Fitting a nanobody to a DUF1653 domain

An arginine stands on a strand of our target, a DUF1653 domain-containing protein from Acetobacteraceae, offering a positive charge beside a patch of nonpolar side chains. The binder facing it is a nanobody. Every structure and outcome here is computed by a predictive model, not measured, and real binding may differ.

The target: MSEQTSQNATNEQTEHPRPGLYRHYKGGLYTVICVGQHSETEEWLVTYRSEALGSYWVRPLSMWQQSVNGVPRFAYIGEDEQKNRGV

The starting nanobody: QVQLQESGGGLVQAGGSLRLSCAGSGRSISTYDMAWFRQAPGKEREFVSSISSDGSTTVYRDSVKGRFTIARDNAANAVYLQMNSLKPEDTAVYYCAAYTATKPGVYWGQGTQVTVSS

Co-folded model of the target and the binder:
């Protein structure tokens, strides 16, 4: 049986972070909601939720994609599909 | 392929304490970061606390800092959440999660109900 392929939901370009859960290199969890473009400056922005604070934040895509000492600042750990456990 | 099973939930008076346990099986949890999430009816799931695989880093949702303590015991293949000074706002189903930064995939437990009465 083949192993599961990596997540396929958005197979567009690899430079845009996928929506879902991310681990910050210092251990915190964040959820990417979407990537949008600033309508006037055209800068790409990542909209995400801080799981520790419960609040929503925006940061430039280039800052989301940074590495710190050779490790990604934010590492994708999975989609957060809400499976209804009651079904 | 790690399977997670929570236990320790129940009904408790405000101000009381509970200790939740998350037992791993099928595979050791020692290489996973572990977290607790919770979900109240009609609300989105929210993060509660996490602990790194080596136990050196813990993170807490602001509303539980100072009241909840996460701990892991890799020899017992388990993670715990000590919940003190419980409030009605803490009422929810609590879920254990396992993940790693090196590959996608979050393993979820089935959940355990915590109900805090006023």
């Amino acid at each position: 049986m083949s192993e599961q392929t990596s997540q396929n939901a958005t197979n567009e370009q690899t430079e845009h972070p996928r929506p879902g859960l991310y681990r910050h290199y210092k251990g915190g969890l964040y959820t990417v909601i979407c990537v949008g473009q600033h309508s006037e400056t055209e800068e790409w922005l990542v909209t995400y939720r801080s799981e520790a604070l419960g609040s929503y934040w925006v940061r430039p895509l280039s800052m989301w994609q940074q590495s710190v000492n050779g490790v990604p600042r934010f590492a994708y750990i999975g989609e957060d599909e809400q499976k209804n456990r009651g079904v | 392929q790690v399977q997670l099973q929570e236990s320790g939930g129940g009904l408790v008076q405000a101000g009381g304490s509970l200790r939740l346990s998350c037992a791993g099986s099928g595979r050791s949890i020692s290489t996973y970061d572990m977290a607790w999430f919770r979900q109240a009816p009609g609300k989105e799931r929210e993060f509660v606390s996490s602990i790194s695989s080596d136990g050196s880093t813990t993170v807490y949702r602001d509303s539980v800092k100072g009241r909840f303590t996460i701990a892991r015991d890799n020899a017992a293949n388990a993670v715990y959440l000590q919940m003190n000074s419980l409030k009605p706002e803490d009422t929810a189903v609590y879920y254990c999660a396992a993940y790693t930064a090196t590959k996608p995939g979050v393993y979820w437990g089935q959940g355990t109900q915590v109900t805090v009465s006023s």

Numbering runs sequentially along each chain, without an antibody scheme. The arginine is the target's Arg23, which pairs with the binder's Asp33. The binder's CDR3 loop lies against the target's Tyr76 and Ile77, while its framework meets the target's Leu29, Glu51 and Ala52. Each step modifies the baseline, meaning the best design so far.

Is the D33Q variant expected to bind less well than the baseline? Prediction: yes, far less well. The binder's Asp33, in CDR1, rests against the target's Arg23 and forms a salt bridge with it. Glutamine can hydrogen bond but has no charge, and the variant finds no reliable docking position. The charge pair probably helps anchor the complex, so we keep the aspartate.

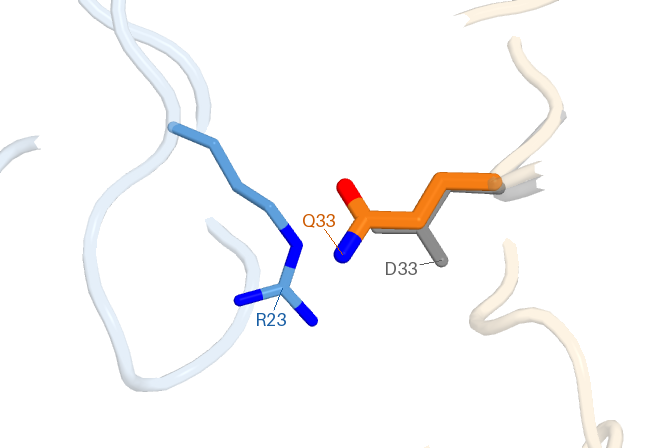
D33Q near the target's Arg23, overlaid on the earlier design's pose, with the old side chain gray, the new one orange and target residues blue. Throughout, dashed lines are the polar contacts of just the one model drawn; the text goes by what most predictions agree on, which may be fewer bonds.

How does predicted binding shift, if at all, with T57I? Prediction: it shifts upward. In the binder's CDR2, Thr57 only grazes the target's Lys26, whereas isoleucine packs against it. Lysine carries its charge at the end of a hydrocarbon stem, which plausibly suits a larger nonpolar neighbor. T57I joins the baseline.

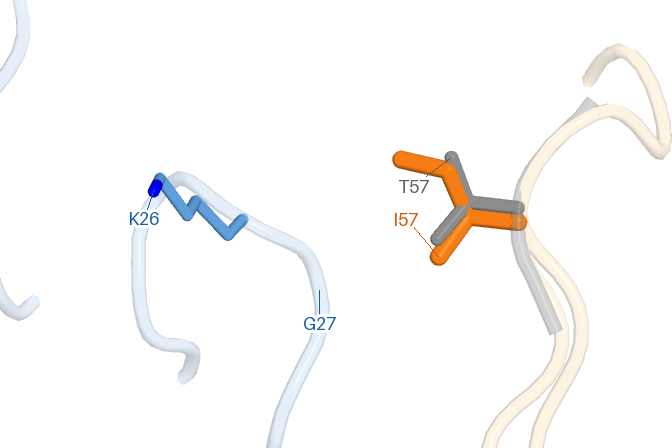
T57I with the target's Lys26 and Gly27.

Which should bind more tightly, the P104Q variant or the baseline? Prediction: the baseline, by a wide margin. The binder's Pro104, in CDR3, lies against the target's Tyr76; with glutamine, the model cannot place the nanobody with confidence. Proline stiffens a loop and offers a nonpolar ring to an aromatic partner, and a flexible polar side chain likely gives up both benefits. Proline stays.

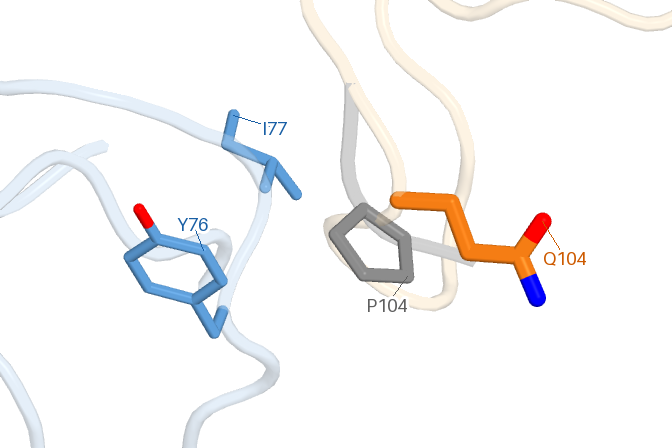
P104Q overlaid on the earlier design's pose, with the target's Tyr76 and Ile77.

Is V59L expected to keep, gain or lose binding? Prediction: it is likely to lose binding. The binder's Val59, in CDR2, brushes the target's Gly27, Gly28 and Ala52. Leucine brushes only the glycines, and the nanobody moves, bringing its Arg45 against the target's Gln82. That new contact does not appear to compensate. The longer side chain may fit poorly so near the target's backbone, and we retain valine.

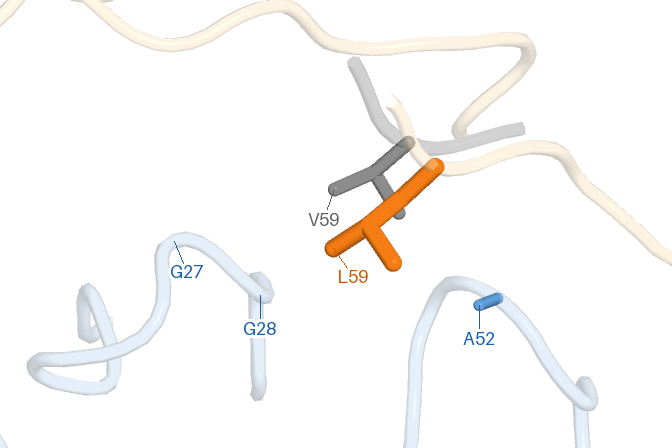
V59L with the target's Gly27, Gly28 and Ala52.

Does the D33E variant bind less well than the baseline in the model? Prediction: yes, less well. Glutamate preserves both the packing and the salt bridge that the binder's Asp33 makes with the target's Arg23, but the pose changes. Its extra methylene may force the partners to adjust. Compared with glutamine's larger loss, this suggests that charge matters most and reach matters too. Aspartate remains.

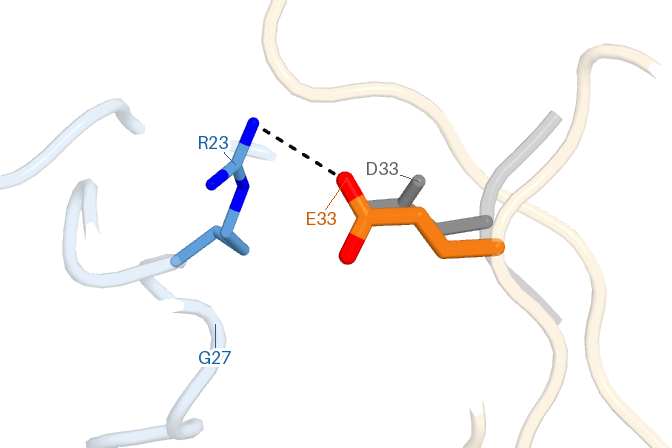
D33E with the target's Arg23 and Gly27.

Which way, if either, does G105S move expected binding? Prediction: downward. The binder's Gly105, in CDR3, makes a backbone-to-backbone hydrogen bond with the target's Ile77, and serine makes it too, so the contacts do not explain the loss. Perhaps the loop needs glycine's conformational freedom. The baseline is unchanged.

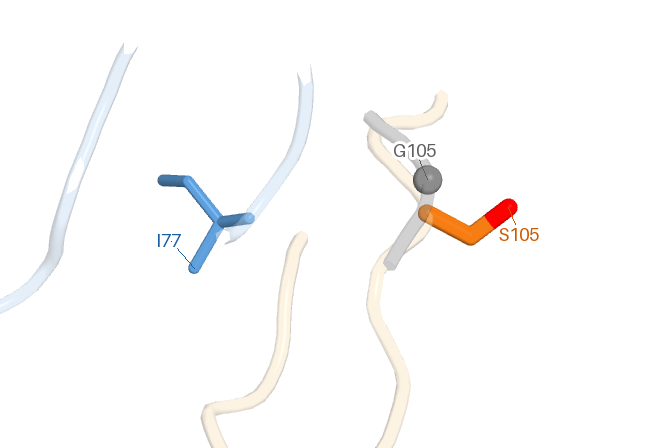
G105S with the target's Ile77.

Between A35Y+T100N+P104V and the baseline, which is the tighter predicted binder? Prediction: the baseline, by far. Before substitution, the binder's Ala35 in CDR1 has no consistent target contact, its Thr100 in CDR3 skims the target's Ile77, and its Pro104 meets the target's Tyr76. Afterward there is no dependable pose. Added bulk at position 35 or loss of the proline could be responsible, but we cannot separate the three substitutions, and none is kept.

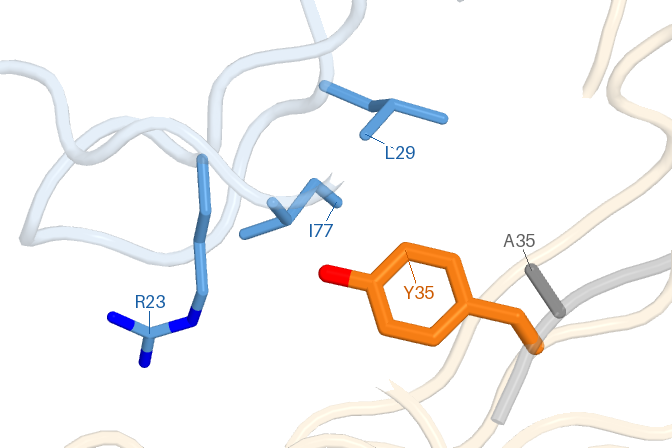
A35Y, one of this step's substitutions, with the target's Arg23, Leu29 and Ile77.

Should Y99V+T100W+P104E keep, gain or lose binding? Prediction: it is likely to lose a great deal. The binder's Tyr99 spans the target's Arg23, Leu29 and Ile77, a reach valine cannot match. Meanwhile the binder's Thr100 becomes a bulky tryptophan, and its Pro104 becomes a charged residue where it faced the target's Tyr76. No convincing complex emerges from this remodelled CDR3. We drop all three without singling out a cause.

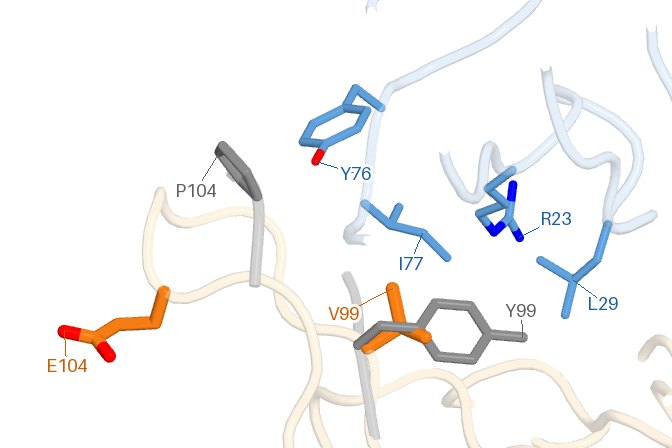
Y99V and P104E overlaid on the earlier design's pose, with the target's Arg23, Leu29, Tyr76 and Ile77.

Is I57H predicted to bind less well than the baseline? Prediction: yes, less well. The binder's Ile57 packs against the target's Lys26, while histidine makes only glancing contact, as threonine did. Both of these more polar residues fall behind isoleucine, supporting the idea that the lysine's stem favors a hydrocarbon partner. Isoleucine stays.

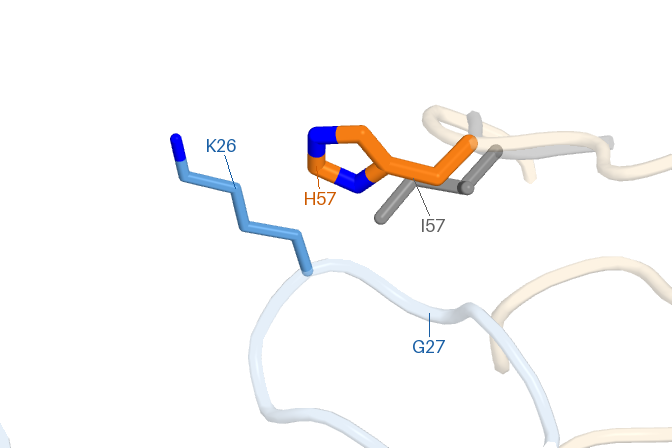
I57H with the target's Lys26 and Gly27.

What happens to modelled binding with P104L? Prediction: it falls. Leucine at the binder's position 104 still contacts the target's Tyr76, but the nanobody settles differently. The loss is smaller than with glutamine, suggesting that a nonpolar side chain replaces part of proline's contribution, though perhaps not its control of loop shape. We keep proline.

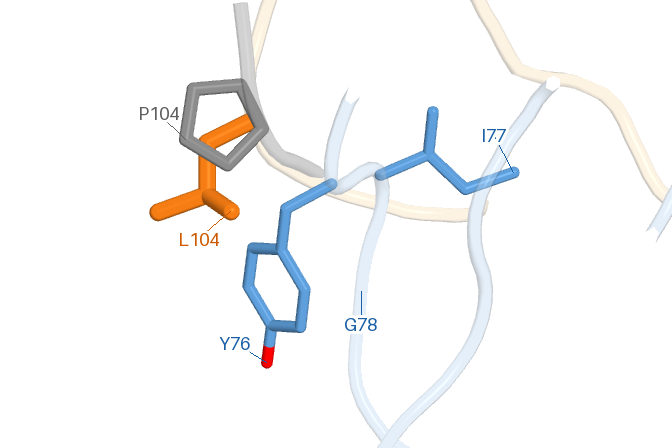
P104L with the target's Tyr76, Ile77 and Gly78.

Which is expected to hold the target more tightly, P104F or the baseline? Prediction: the baseline, and by a lot. Phenylalanine might in principle stack on the target's Tyr76, where the binder's Pro104 sits, yet the variant has no trustworthy pose. Being nonpolar is apparently insufficient here; compactness and backbone shape probably count as well. The substitution is discarded.

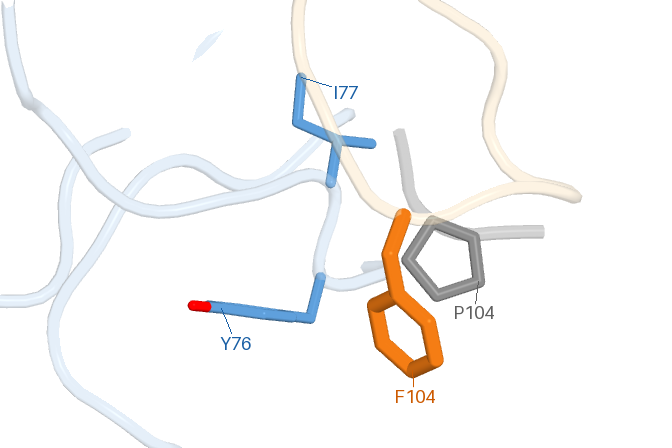
P104F with the target's Tyr76 and Ile77.

Would we expect S50N to keep, gain or lose binding? Prediction: it is likely to gain. The binder's Ser50, in CDR2, scarcely reaches the target's Gly27. The longer asparagine forms a hydrogen bond to that glycine's backbone, a natural way to engage a residue without a side chain. Elsewhere, the binder's Ala101 comes to rest against the target's Arg23, which may also help. S50N is carried forward.

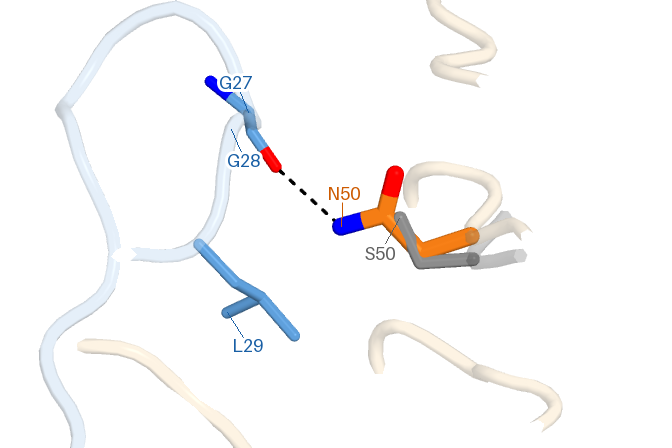
S50N with the target's Gly27, Gly28 and Leu29.

Should A101R bind less well than the baseline? Prediction: yes, less well. Arginine at this CDR3 position of the binder keeps alanine's packing against the target's Arg23, but brings two positive charges close together. With no new partner to offset it, repulsion is a plausible cost. Alanine remains in the baseline.

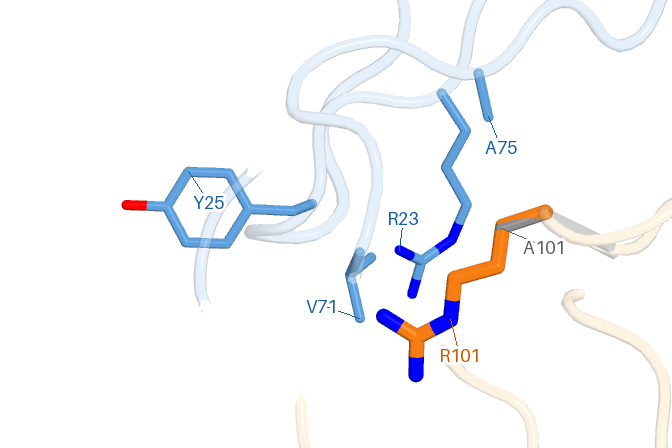
A101R with the target's Arg23, Tyr25, Val71 and Ala75.

How does expected binding respond to D33Q+V59F+P104W? Prediction: it drops sharply. The binder loses its charged partner for the target's Arg23 and takes on large rings where it faced the target's Gly27, Gly28 and Tyr76. Its docking becomes uncertain. D33Q alone produces a large predicted loss, so we learn little about either aromatic substitution. None is adopted.

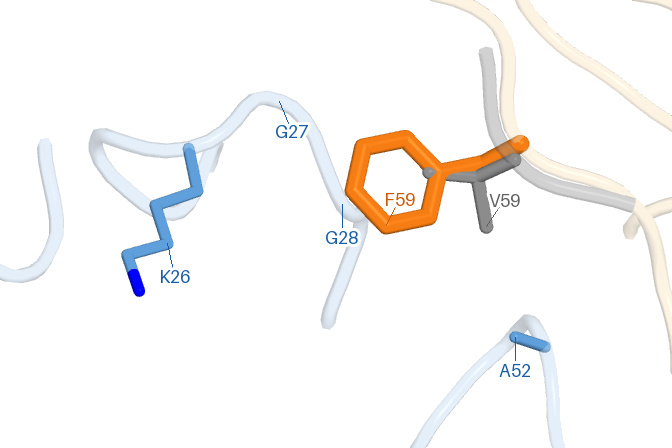
V59F, one of this step's substitutions, with the target's Lys26, Gly27, Gly28 and Ala52.

Set S52I+A101R+V106I beside the baseline: which is predicted to bind more tightly? Prediction: the variant. The binder's Ser52, in CDR2, has no lasting target contact, while isoleucine lightly touches the target's Arg23 and Gly27. In CDR3, the binder's Ile106 keeps valine's contact with the target's Ile77 and extends to Gly78. The binder's Arg101 still lies near the like charge of the target's Arg23, but now also packs against the target's Val71.

The added packing may outweigh the repulsion. Since A101R alone is unfavorable, the gain seems to depend on at least one of its companions, though we cannot say which. All three enter the baseline.

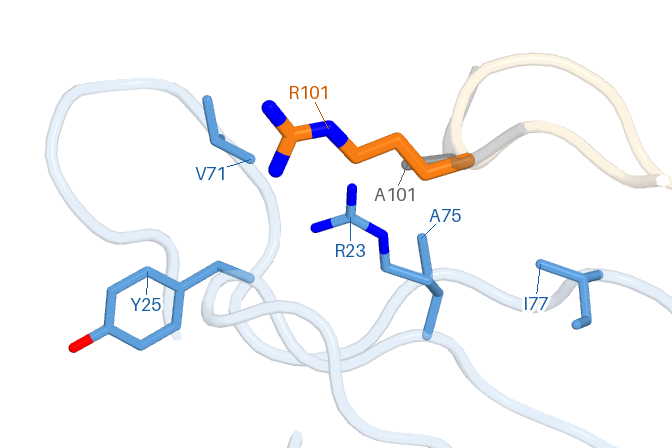
A101R, one of this step's substitutions, with the target's Arg23, Tyr25, Val71, Ala75 and Ile77.

Is Y99F likely to keep, gain or lose binding? Prediction: it is likely to lose heavily. Phenylalanine removes only the hydroxyl of the binder's Tyr99 and still packs against the target's Leu29 and Ile77. However, the pose moves, and the binder's Arg101 loses contact with the target's Val71. The hydroxyl may help position CDR3, although no hydrogen bond to the target is seen that would explain this. Tyrosine stays.

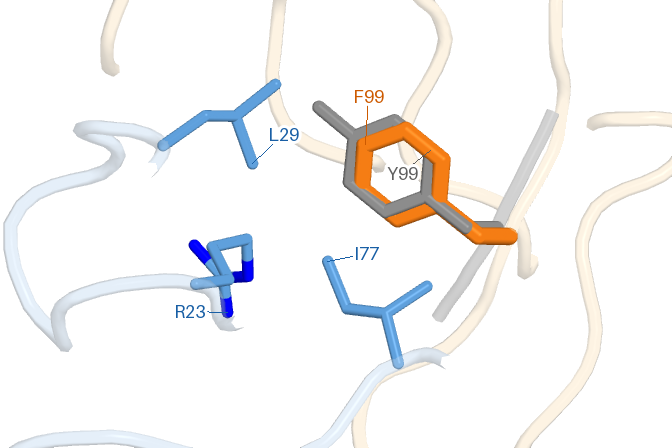
Y99F with the target's Arg23, Leu29 and Ile77.

Is D33Y+N50S+R101A expected to bind less well than the baseline? Prediction: yes, much less well. These substitutions remove the binder side chains that form the salt bridge to the target's Arg23, hydrogen bond to its Gly27 and contact its Val71. No well-defined complex results. Whatever relief comes from separating the like charges is insufficient, but we cannot apportion the loss. The baseline stands.

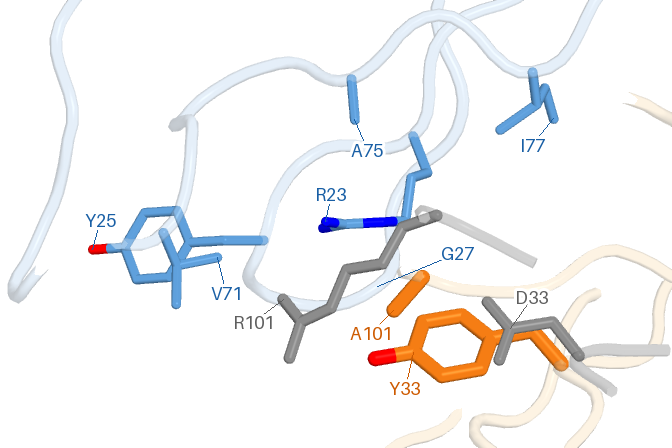
R101A and D33Y with the target's Arg23, Tyr25, Gly27, Val71, Ala75 and Ile77.

Where does N50L take predicted binding? Prediction: steeply downward. Leucine is close to asparagine in size, but cannot reproduce the side-chain hydrogen bond from the binder's Asn50 to the target's Gly27, and the model finds no secure placement. Serine lacks that bond too, yet permits docking in earlier designs, so nonpolar bulk against a polar backbone may be an additional penalty. We retain asparagine.

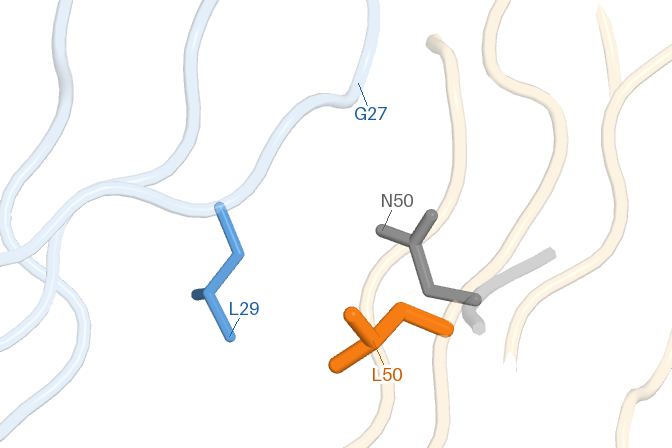
N50L with the target's Gly27 and Leu29.

Which should grip the target more tightly, Y99Q or the baseline? Prediction: the baseline, by a large margin. Glutamine offers a polar tip but no ring to lay against the target's Leu29 and Ile77, and the variant has no credible pose. Taken with phenylalanine's result, this suggests that the binder's position 99 needs both tyrosine's ring and its hydroxyl. Tyrosine is kept.

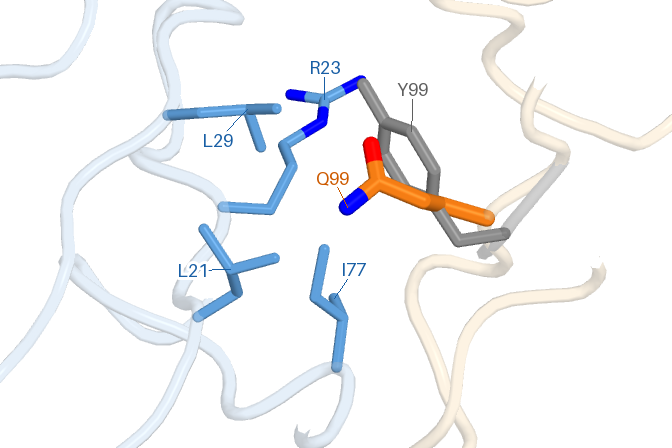
Y99Q overlaid on the earlier design's pose, with the target's Leu21, Arg23, Leu29 and Ile77.

The best design overall carries S50N+S52I+T57I+A101R+V106I. It is predicted to bind far better than the starting nanobody, with a confidently modelled interface.

Its sequence: QVQLQESGGGLVQAGGSLRLSCAGSGRSISTYDMAWFRQAPGKEREFVSNIISDGSITVYRDSVKGRFTIARDNAANAVYLQMNSLKPEDTAVYYCAAYTRTKPGIYWGQGTQVTVSS

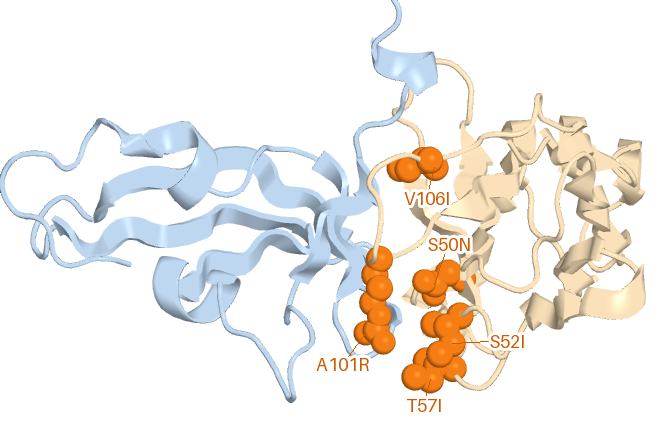
The whole final complex, with the target pale blue, the binder pale orange and the side chains that differ from the start as orange spheres.

What, then, does this target want from a binder? The predictions favor a short acidic side chain, Asp33, opposite the target's Arg23, and a polar amide, Asn50, reaching the backbone of the target's Gly27. In the binder's CDR3 they favor Tyr99 against the target's Leu29 and Ile77, compact Pro104 against its Tyr76, and Gly105 making the backbone bond to its Ile77. Isoleucine is preferred at the binder's position 57, near the target's Lys26, and valine over leucine at 59. The binder's Ile52, Arg101 and Ile106 are supported only as a group.

The framework completes the modelled interface, though its contacts go untested by substitution. The binder's Phe37 and Phe47 cover the target's Leu29, with Phe47 also meeting the target's Glu51 and Ala52. The binder's Asp62 shares a backbone hydrogen bond with that alanine, and its Glu44 pairs with the target's Lys83, having begun with the target's Arg49.

The predictions argue against neutralizing or lengthening the binder's Asp33, putting nonpolar bulk at its position 50, replacing its Tyr99, Pro104 or Gly105, or adding a positive charge beside the target's Arg23 without compensating contacts. Even a conservative substitution that preserves a contact can weaken predicted binding.